The target was a lactococcin 972 family bacteriocin from Enterococcus faecium: MEICCWRRDFNCGVNGFKVYANYYHARAKHSATAKNGRGGQVRSVQKAGVRAYATCNATLTGNTGWWNVY

The starting binder was an antibody Fv: VH: EVQLVESGGGLVQPGGSLRLSCAASGYTSGNYWMNWVRQAPGKGLEWVGDINFEYGVKNYNQNFKDRFTISRDKSKNTAYLQMNSLRAEDTAVYYCAREETIIINDPYEYYWGQGTLVTVSS VL: DIQMTQSPSSLSASVGDRVTITCRASESVSARGESFLNWFQQKPGKAPKLLIYSASNLQSGVPSRFSGSGSGTDFTLTISSLQPEDFATYYCHQDFSDEDAFGQGTKVEIK

Here is the predicted structure of the unmutated complex.
């Protein structure tokens, strides 16, 4: 399992055969991104007040996730 | 695949009220934004507001905030636009539109209904 | 709220012409290398159709003669060789802020 950045309101990891990332921001547009080791990547973008959820298929290595605030 | 059908439009007197519905079918995931957009005859598109279907968070164009209310019923996959204190300038075709989350490497989709006409006249 | 201004409001063009429509936002609709600016096409009596998202990404099924460019406050929709089916009204749209906004539209007519 690759390292995910710890942040208030951010979660990421590998669950079953999926990479997940989710992120909440109360006041700004934001996103969560999940990426695997074979170039599979999903990003969810949400307006303030709604948690963004992204998931994609996991690979053996190279699984990661991150967030953005806009 | 995703289909949106607006209903509830019609003729209404100034000062009256009307509730529009937007029924969604096809794809039923709940974490999306349903938008209301209107177009007065011969005029451009005007964003009215939106609602996150899963969580009920709402945003409004300030011009309508005092008179229009957006809601949804998750069990019916339906969003609503409640319009109060209607004026002649509210005469327009009202569309609902479903915005999918922007997803890198997946298709972005923006689905529109056919529109429903609201006429505010004496 | 962010105001969106398109230019021109209307234009007349012939089949085969290159058409350029501009859109200006009253404040930036870009952040972190991403632009929250879309282009829609609308034909009379029809609902709008998405052409371009995130300033420059061509929607699936949209012909490659359509392209978008720009960032920050200034954006452009280009039709490289106008076709008969392209006579329509075009709208830019921002979804950066909590309140969305459309431009006033640009009507493209036959010369």
């Amino acid at each position: 399992m690759e390292i995910c950045c710890w942040r208030r309101d951010f979660n990421c990891g590998v669950n079953g055969f999926k990479v997940y990332a989710n992120y909440y921001h109360a006041r700004a547009k934001h996103s969560a991104t999940a990426k695997n080791g074979r170039g599979g990547q999903v990003r969810s973008v949400q307006k303030a007040g709604v948690r963004a959820y992204a998931t994609c298929n996991a690979t053996l290595t190279g699984n990661t996730g991150w967030w953005n605030v806009y | 695949e995703v289909q949106l059908v607006e209903s509830g439009g019609g003729l209404v007197q100034p000062g009256g009220s009307l509730r529009l519905s937007c029924a969604a079918s096809g794809y039923t995931s709940g974490n999306y934004w349903m938008n209301w957009v209107r177009q007065a005859p011969g005029k451009g598109l005007e964003w009215v507001g939106d609602i996150n279907f899963e969580y009920g968070v709402k945003n409004y164009n300030q011009n309508f905030k005092d008179r229009f209310t957006i809601s949804r019923d998750k069990s019916k996959n339906t969003a609503y636009l409640q319009m109060n204190s209607l004026r002649a300038e509210d005469t327009a075709v009202y569309y609902c539109a479903r915005e999918e989350t922007i997803i890198i490497n997946d298709p972005y989709e923006y689905y529109w209904g056919q529109g429903t006409l609201v006429t505010v006249s004496s | 709220d962010i105001q969106m201004t398109q230019s021109p409001s209307s234009l007349s063009a012939s089949v085969g012409d290159r058409v350029t429509i501009t859109c200006r936002a009253s404040e930036s609709v870009s952040a972190r290398g991403e632009s929250f600016l879309n282009w829609f096409q609308q034909k009379p009596g029809k609902a709008p159709k998405l052409l371009i998202y995130s300033a420059s990404n061509l929607q699936s099924g949209v012909p490659s003669r359509f392209s978008g460019s720009g960032s920050g406050t200034d954006f452009t929709l280009t039709i490289s060789s106008l076709q008969p089916e392209d006579f329509a009204t075009y709208y830019c749209h921002q979804d950066f802020s909590d309140e969305d906004a459309f431009g006033q539209g640009t009507k493209v007519e036959i010369k």

The site comprised strand residues Gln41 to Gln46, Tyr53, Asn68 and Val69, with nearby loops carrying Lys29, Lys47, Ala48, Val50, Arg51 and Tyr70. Binder residues are prefixed H: (heavy chain) or L: (light chain), and unprefixed residues are the target's. Numbering is sequential along each chain. Binding was never measured; all structures and outcomes were computed.

In round 1, grafting H:p.Asn31Asp, H:p.Trp33Gln, L:p.Arg32Asn and L:p.Asp98Asn onto the starting design improved its predicted grip. In CDR-L3, L:Asn98 kept a backbone hydrogen bond to Lys47, packed against it and bonded to the Ala48 backbone, while L:Asp95 gained a salt bridge with Lys29. These additions may have outweighed the packing surrendered by H:Trp33 and L:Arg32. H:Asp31 still bonded to Gln46, and L:Asn32 to the Val69 backbone. The variant became the parent sequence.

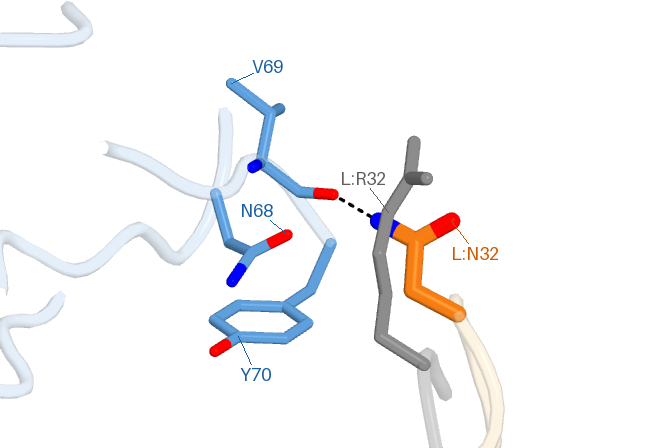
L:p.Arg32Asn beside Asn68, Val69 and Tyr70, with the old side chain gray, the new one orange and target residues blue. The close-ups each come from a single predicted structure, whose polar contacts are dashed; a bond that most other predictions lack is treated as absent in the text.

Round 2 modeled L:p.Glu34Leu and L:p.Ser97Gly, which appeared to impair binding. In CDR-L1, leucine lay against Tyr70 but had no charge to sustain the salt bridge between L:Glu34 and Arg43, a likely cost. L:Gly97, like the serine, only grazed Lys47. Neither mutation was kept.

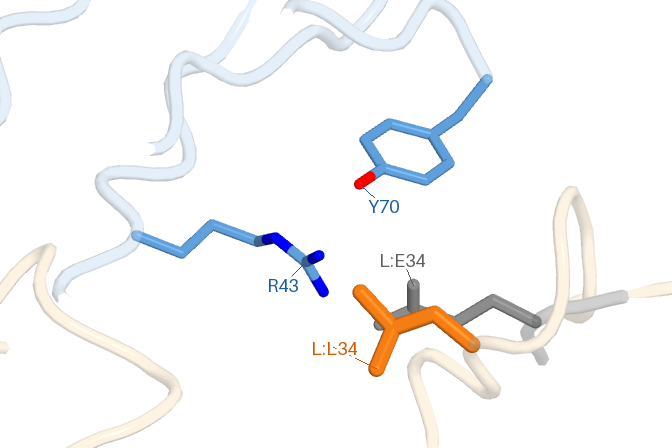
L:p.Glu34Leu with Arg43 and Tyr70.

In round 3, L:p.Asp95Leu and L:p.Asp100Ser likely made a far looser binder than the parent sequence, and were discarded. The aspartates had paired with Lys29 and Lys47, respectively, and neutral side chains could replace neither salt bridge. The variant could not be placed reliably, so its own contacts were unknown.

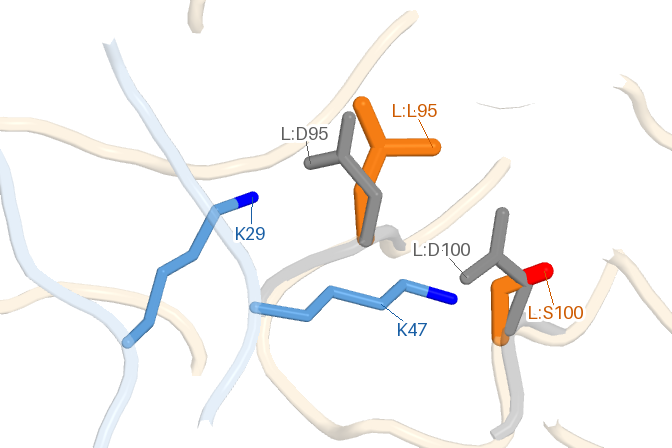
L:p.Asp95Leu and L:p.Asp100Ser overlaid on the parent pose, with Lys29 and Lys47.

Round 4 introduced H:p.Tyr55Trp, H:p.Thr101Ser, H:p.Asn105Leu and L:p.Asp95Glu, and predicted binding declined. The bulkier H:Trp55 lost the tyrosine's packing on Val50 and Tyr53, and H:Leu105 gave up hydrogen bonds to the Gln41 backbone. L:Glu95 lost the Lys29 salt bridge despite retaining its charge. A new bond from H:Ser101 to Gln46 apparently did not compensate, and the parent sequence stood.

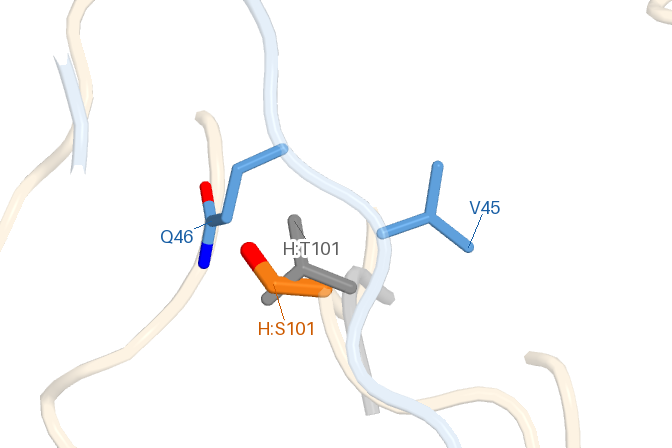
H:p.Thr101Ser with Val45 and Gln46.

The round 5 variant, carrying H:p.Asp31Asn, H:p.Asp50Asn, H:p.Tyr55Asn and L:p.Asp95Glu, was predicted to bind far less strongly and was set aside. H:Asn31 no longer bonded to Gln46, and neutral H:Asn50 could not form the Lys47 salt bridge. The small H:Asn55 abandoned the packing on Val50 and Tyr53, and L:Glu95 again lacked the Lys29 salt bridge. Any of these losses could have contributed.

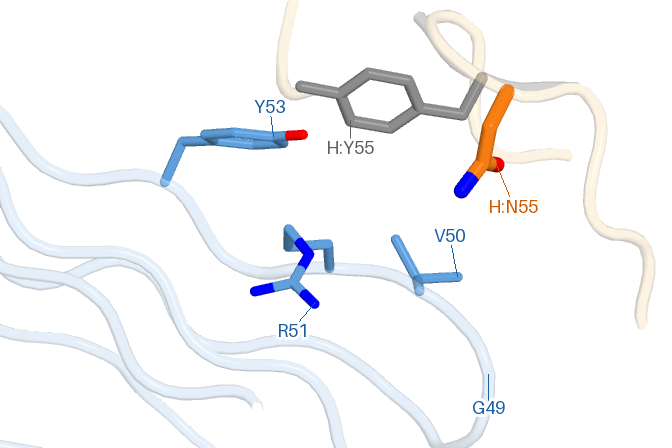
H:p.Tyr55Asn with Gly49, Val50, Arg51 and Tyr53.

In round 6, adding H:p.Gln33Tyr, H:p.Asn52His, H:p.Val57Pro and L:p.Asn32Lys left the predicted grip about the same. In CDR-H1, H:Tyr33 gained hydrogen bonds to Gln46 and the Lys47 backbone, whereas H:His52 traded a Gln46 bond for packing on Val50. H:Pro57 and L:Lys32 preserved their predecessors' contacts, but L:Asn98 lost its Ala48 bond. Gains and losses seemed to cancel, and the parent sequence was retained.

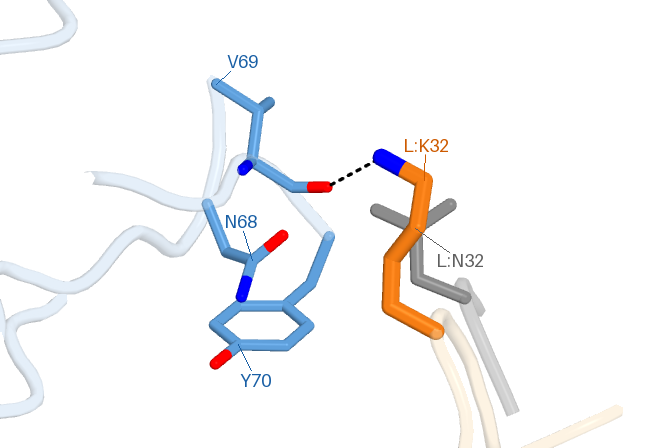
L:p.Asn32Lys with Asn68, Val69 and Tyr70.

Round 7 tested H:p.Asn52Phe and L:p.Asp95Glu, which greatly impaired modeled binding and were dropped. In CDR-H2, phenylalanine replaced a hydrogen bond to Gln46 with packing on Gln46, Lys47 and Val50, while H:Tyr55 lost its hold on Val50. L:Glu95 once more missed the Lys29 salt bridge, suggesting that its extra methylene misplaced the carboxylate.

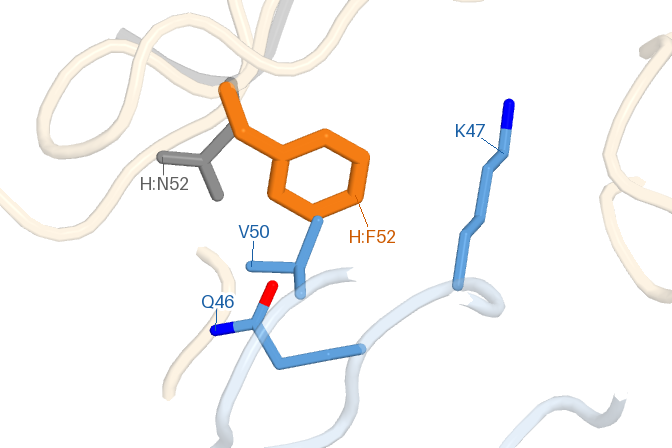
H:p.Asn52Phe with Gln46, Lys47 and Val50.

In round 8, H:p.Ile102Glu and H:p.Asn105Asp likely loosened binding and were not retained. H:Ile102 had rested on Ser44, whereas glutamate lay against Val42. H:Asp105 kept its main-chain bond with Gln41, but the additional bond to that backbone disappeared, plausibly because a carboxylate cannot donate hydrogen as an amide does. Adding acid to CDR-H3 brought no new salt bridge.

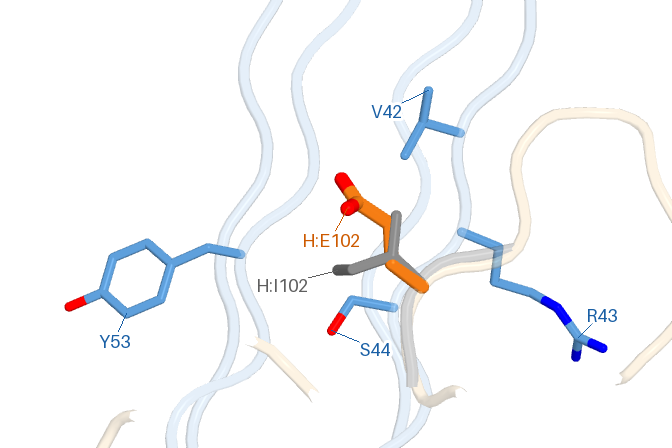
H:p.Ile102Glu with Val42, Arg43, Ser44 and Tyr53.

Round 9 changed the binder by H:p.Ile103Arg and L:p.Ala31Gly, and predicted binding was enhanced. H:Arg103 kept the main-chain bond with Arg43 and added packing on Val45, which may have offset placing two positive charges close together. L:Gly31 largely released Tyr70, and neighboring L:Asn32 switched its hydrogen bond from the Val69 backbone to Asn68. The contacts did not clearly explain the gain. Both mutations entered the parent sequence.

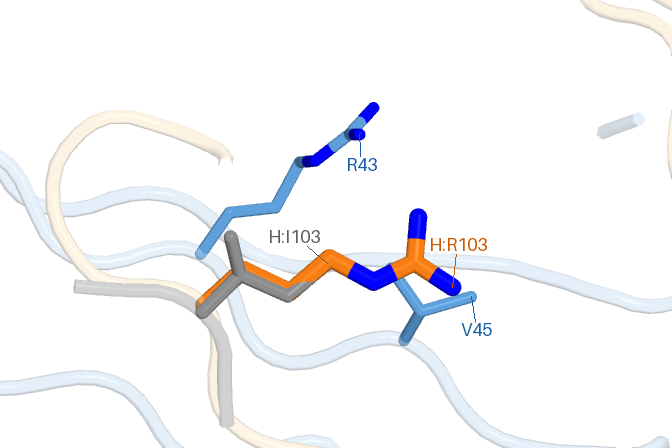
H:p.Ile103Arg with Arg43 and Val45.

In round 10, the variant with H:p.Arg103Ser and L:p.Asp95Leu was predicted to bind less strongly and was passed over. Serine removed the like-charge approach to Arg43 but also the packing on Val45. L:Leu95 lost the salt bridge with Lys29. Both positions kept their backbone hydrogen bonds, pointing to the side chains as the likely cause.

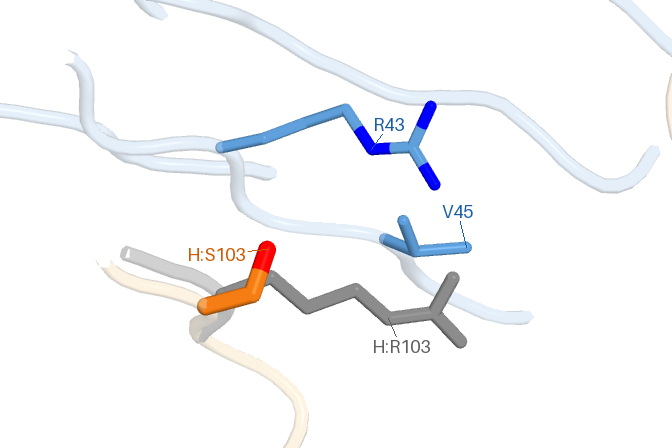
H:p.Arg103Ser with Arg43 and Val45.

In round 11, grafting L:p.Phe36Val and L:p.Asn98Asp onto the parent sequence greatly loosened its predicted grip, and neither was kept. The phenylalanine in CDR-L1 had spanned Lys29 and Tyr70, but valine reached only Tyr70. L:Asp98 lost packing on Lys47 and Ala48, along with the bond to the Ala48 backbone, which probably required the amide as a donor.

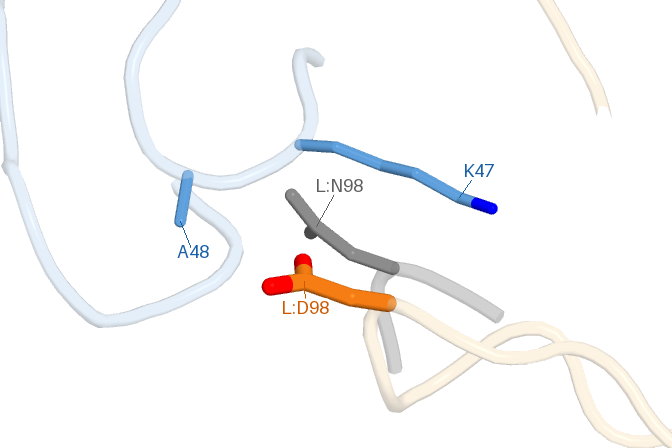
L:p.Asn98Asp with Lys47 and Ala48.

Round 12 modeled H:p.Asp50Ser, H:p.Tyr55Leu, H:p.Thr101Ile and L:p.Asp100Glu, which appeared to impair binding and were not adopted. H:Ser50 forfeited a salt bridge with Lys47, although L:Glu100 maintained its own. H:Leu55 failed to reproduce the tyrosine's packing, and H:Ile101 kept the main-chain bond with Val45 while leaning on Ser44 instead of Gln46. L:Asp95 also lost its salt bridge, so the damage may have spread beyond the mutated positions.

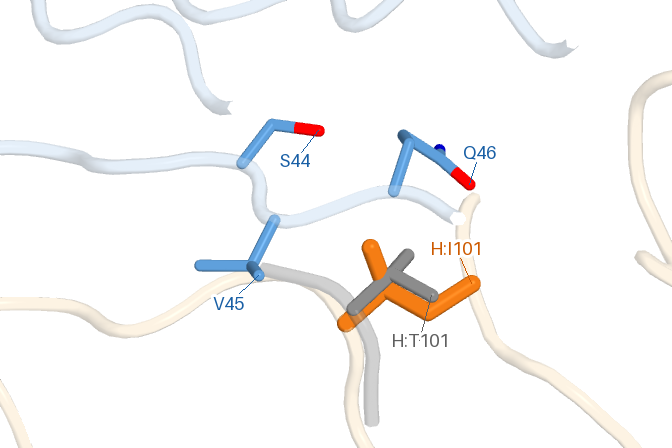
H:p.Thr101Ile with Ser44, Val45 and Gln46.

In round 13, H:p.Thr101Ser and L:p.Phe36Ala likely made a much looser binder, leaving the parent sequence in place. H:Ser101 held the Val45 backbone but no longer packed on Gln46. As in round 11, shrinking L:Phe36 removed its Lys29 contact, and L:Asn32 slipped off Tyr70. The recurrence suggested that the ring helped support this part of the interface.

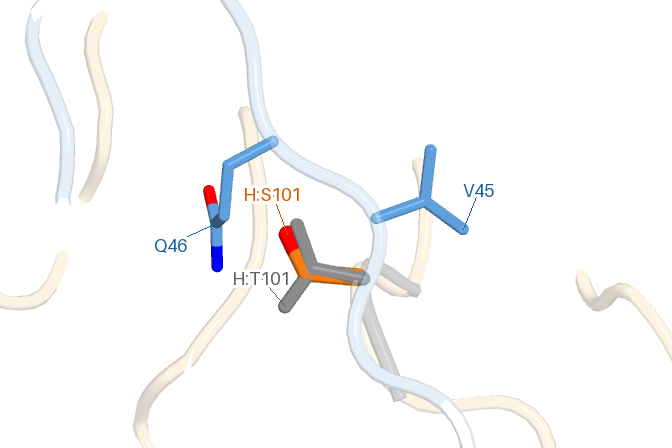
H:p.Thr101Ser with Val45 and Gln46.

Round 14 introduced H:p.Asn59Lys and L:p.Phe36Tyr, and predicted binding fell sharply. No trustworthy pose emerged, so explanations were tentative. H:Asn59 had sat at the edge of Lys47, where another lysine might be repelled, and the hydroxyl of L:Tyr36 might have crowded the space by Lys29 and Tyr70. The pair was discarded.

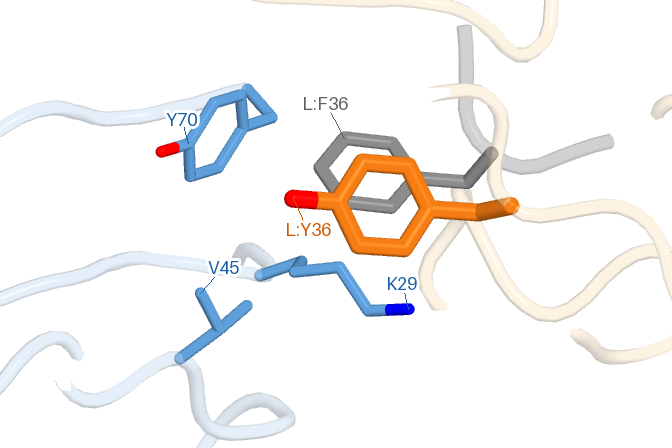
L:p.Phe36Tyr with Lys29, Val45 and Tyr70.

In round 15, the variant with H:p.Gln33Trp and L:p.Asp100Glu was predicted to bind more strongly. Where glutamine had scarcely reached the target, the restored tryptophan bonded to Gln46 and covered Lys47 and Val50, as suits a broad ring with a hydrogen-bond donor. The longer L:Glu100 kept the Lys47 salt bridge and added packing. These gains apparently outweighed the Gln46 contacts lost by H:Asn52 and H:Thr101, and suggested that round 1 had improved despite losing the tryptophan. This variant became the parent sequence.

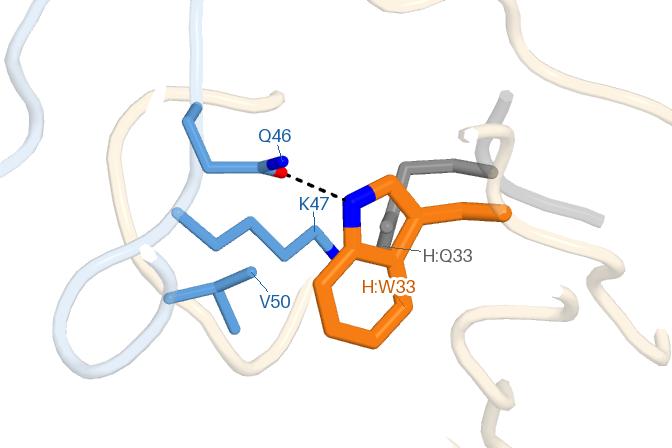
H:p.Gln33Trp with Gln46, Lys47 and Val50.

In round 16, adding H:p.Thr101Tyr and L:p.Phe36Lys greatly weakened the predicted grip, and both were rejected. The model found no dependable placement. Tyrosine may have been too bulky where H:Thr101 paired with the Val45 backbone, and lysine would have brought positive charge near Lys29 in place of a ring that packed on Lys29, Val45 and Tyr70.

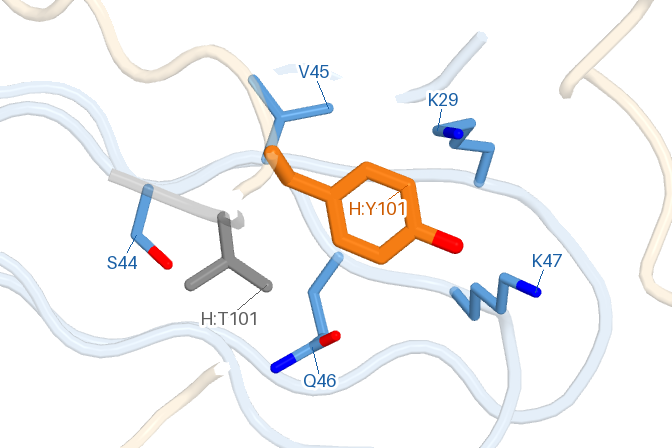
H:p.Thr101Tyr overlaid on the parent pose, with Lys29, Ser44, Val45, Gln46 and Lys47.

The best design was the round 15 variant, which had a confidently modeled interface and was predicted to bind far better than the start. It carried H:p.Asn31Asp, H:p.Ile103Arg, L:p.Ala31Gly, L:p.Arg32Asn, L:p.Asp98Asn and L:p.Asp100Glu.

Its sequence was: VH: EVQLVESGGGLVQPGGSLRLSCAASGYTSGDYWMNWVRQAPGKGLEWVGDINFEYGVKNYNQNFKDRFTISRDKSKNTAYLQMNSLRAEDTAVYYCAREETIRINDPYEYYWGQGTLVTVSS VL: DIQMTQSPSSLSASVGDRVTITCRASESVSGNGESFLNWFQQKPGKAPKLLIYSASNLQSGVPSRFSGSGSGTDFTLTISSLQPEDFATYYCHQDFSNEEAFGQGTKVEIK

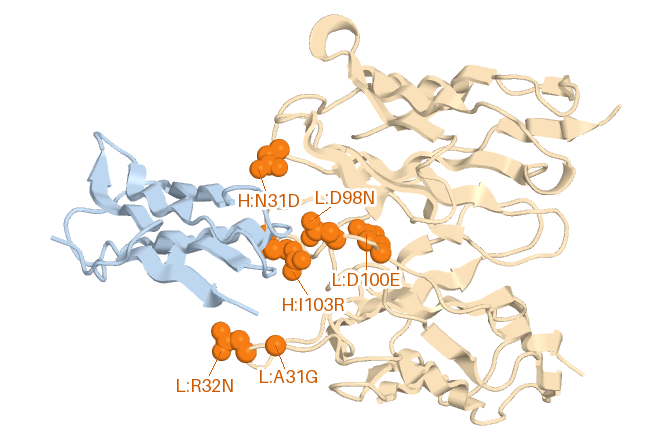
The whole final complex, with the target pale blue, the binder pale orange and side chains that differ from the start as orange spheres.

Because mutations always came in groups, preferences at single positions remained inferences. The predictions favored carboxylates facing the target's basic residues: L:Asp95 at Lys29, L:Glu34 at Arg43, and H:Asp50 with L:Glu100 at Lys47. They favored aromatic packing from H:Trp33 on Lys47 and Val50, H:Tyr55 on Val50 and Tyr53, and L:Phe36 on Lys29, Val45 and Tyr70. CDR-H3 held the strand through main-chain bonds from H:Thr101 and H:Arg103, with the latter's long side chain lying on Val45. H:Asp31 bonded to Gln46, and the amides of L:Asn32 and L:Asn98 to Asn68 and the Ala48 backbone. The predictions disfavored neutralizing the salt-bridging acids, lengthening L:Asp95, or replacing H:Tyr55, H:Thr101 or L:Phe36, even with closely related side chains.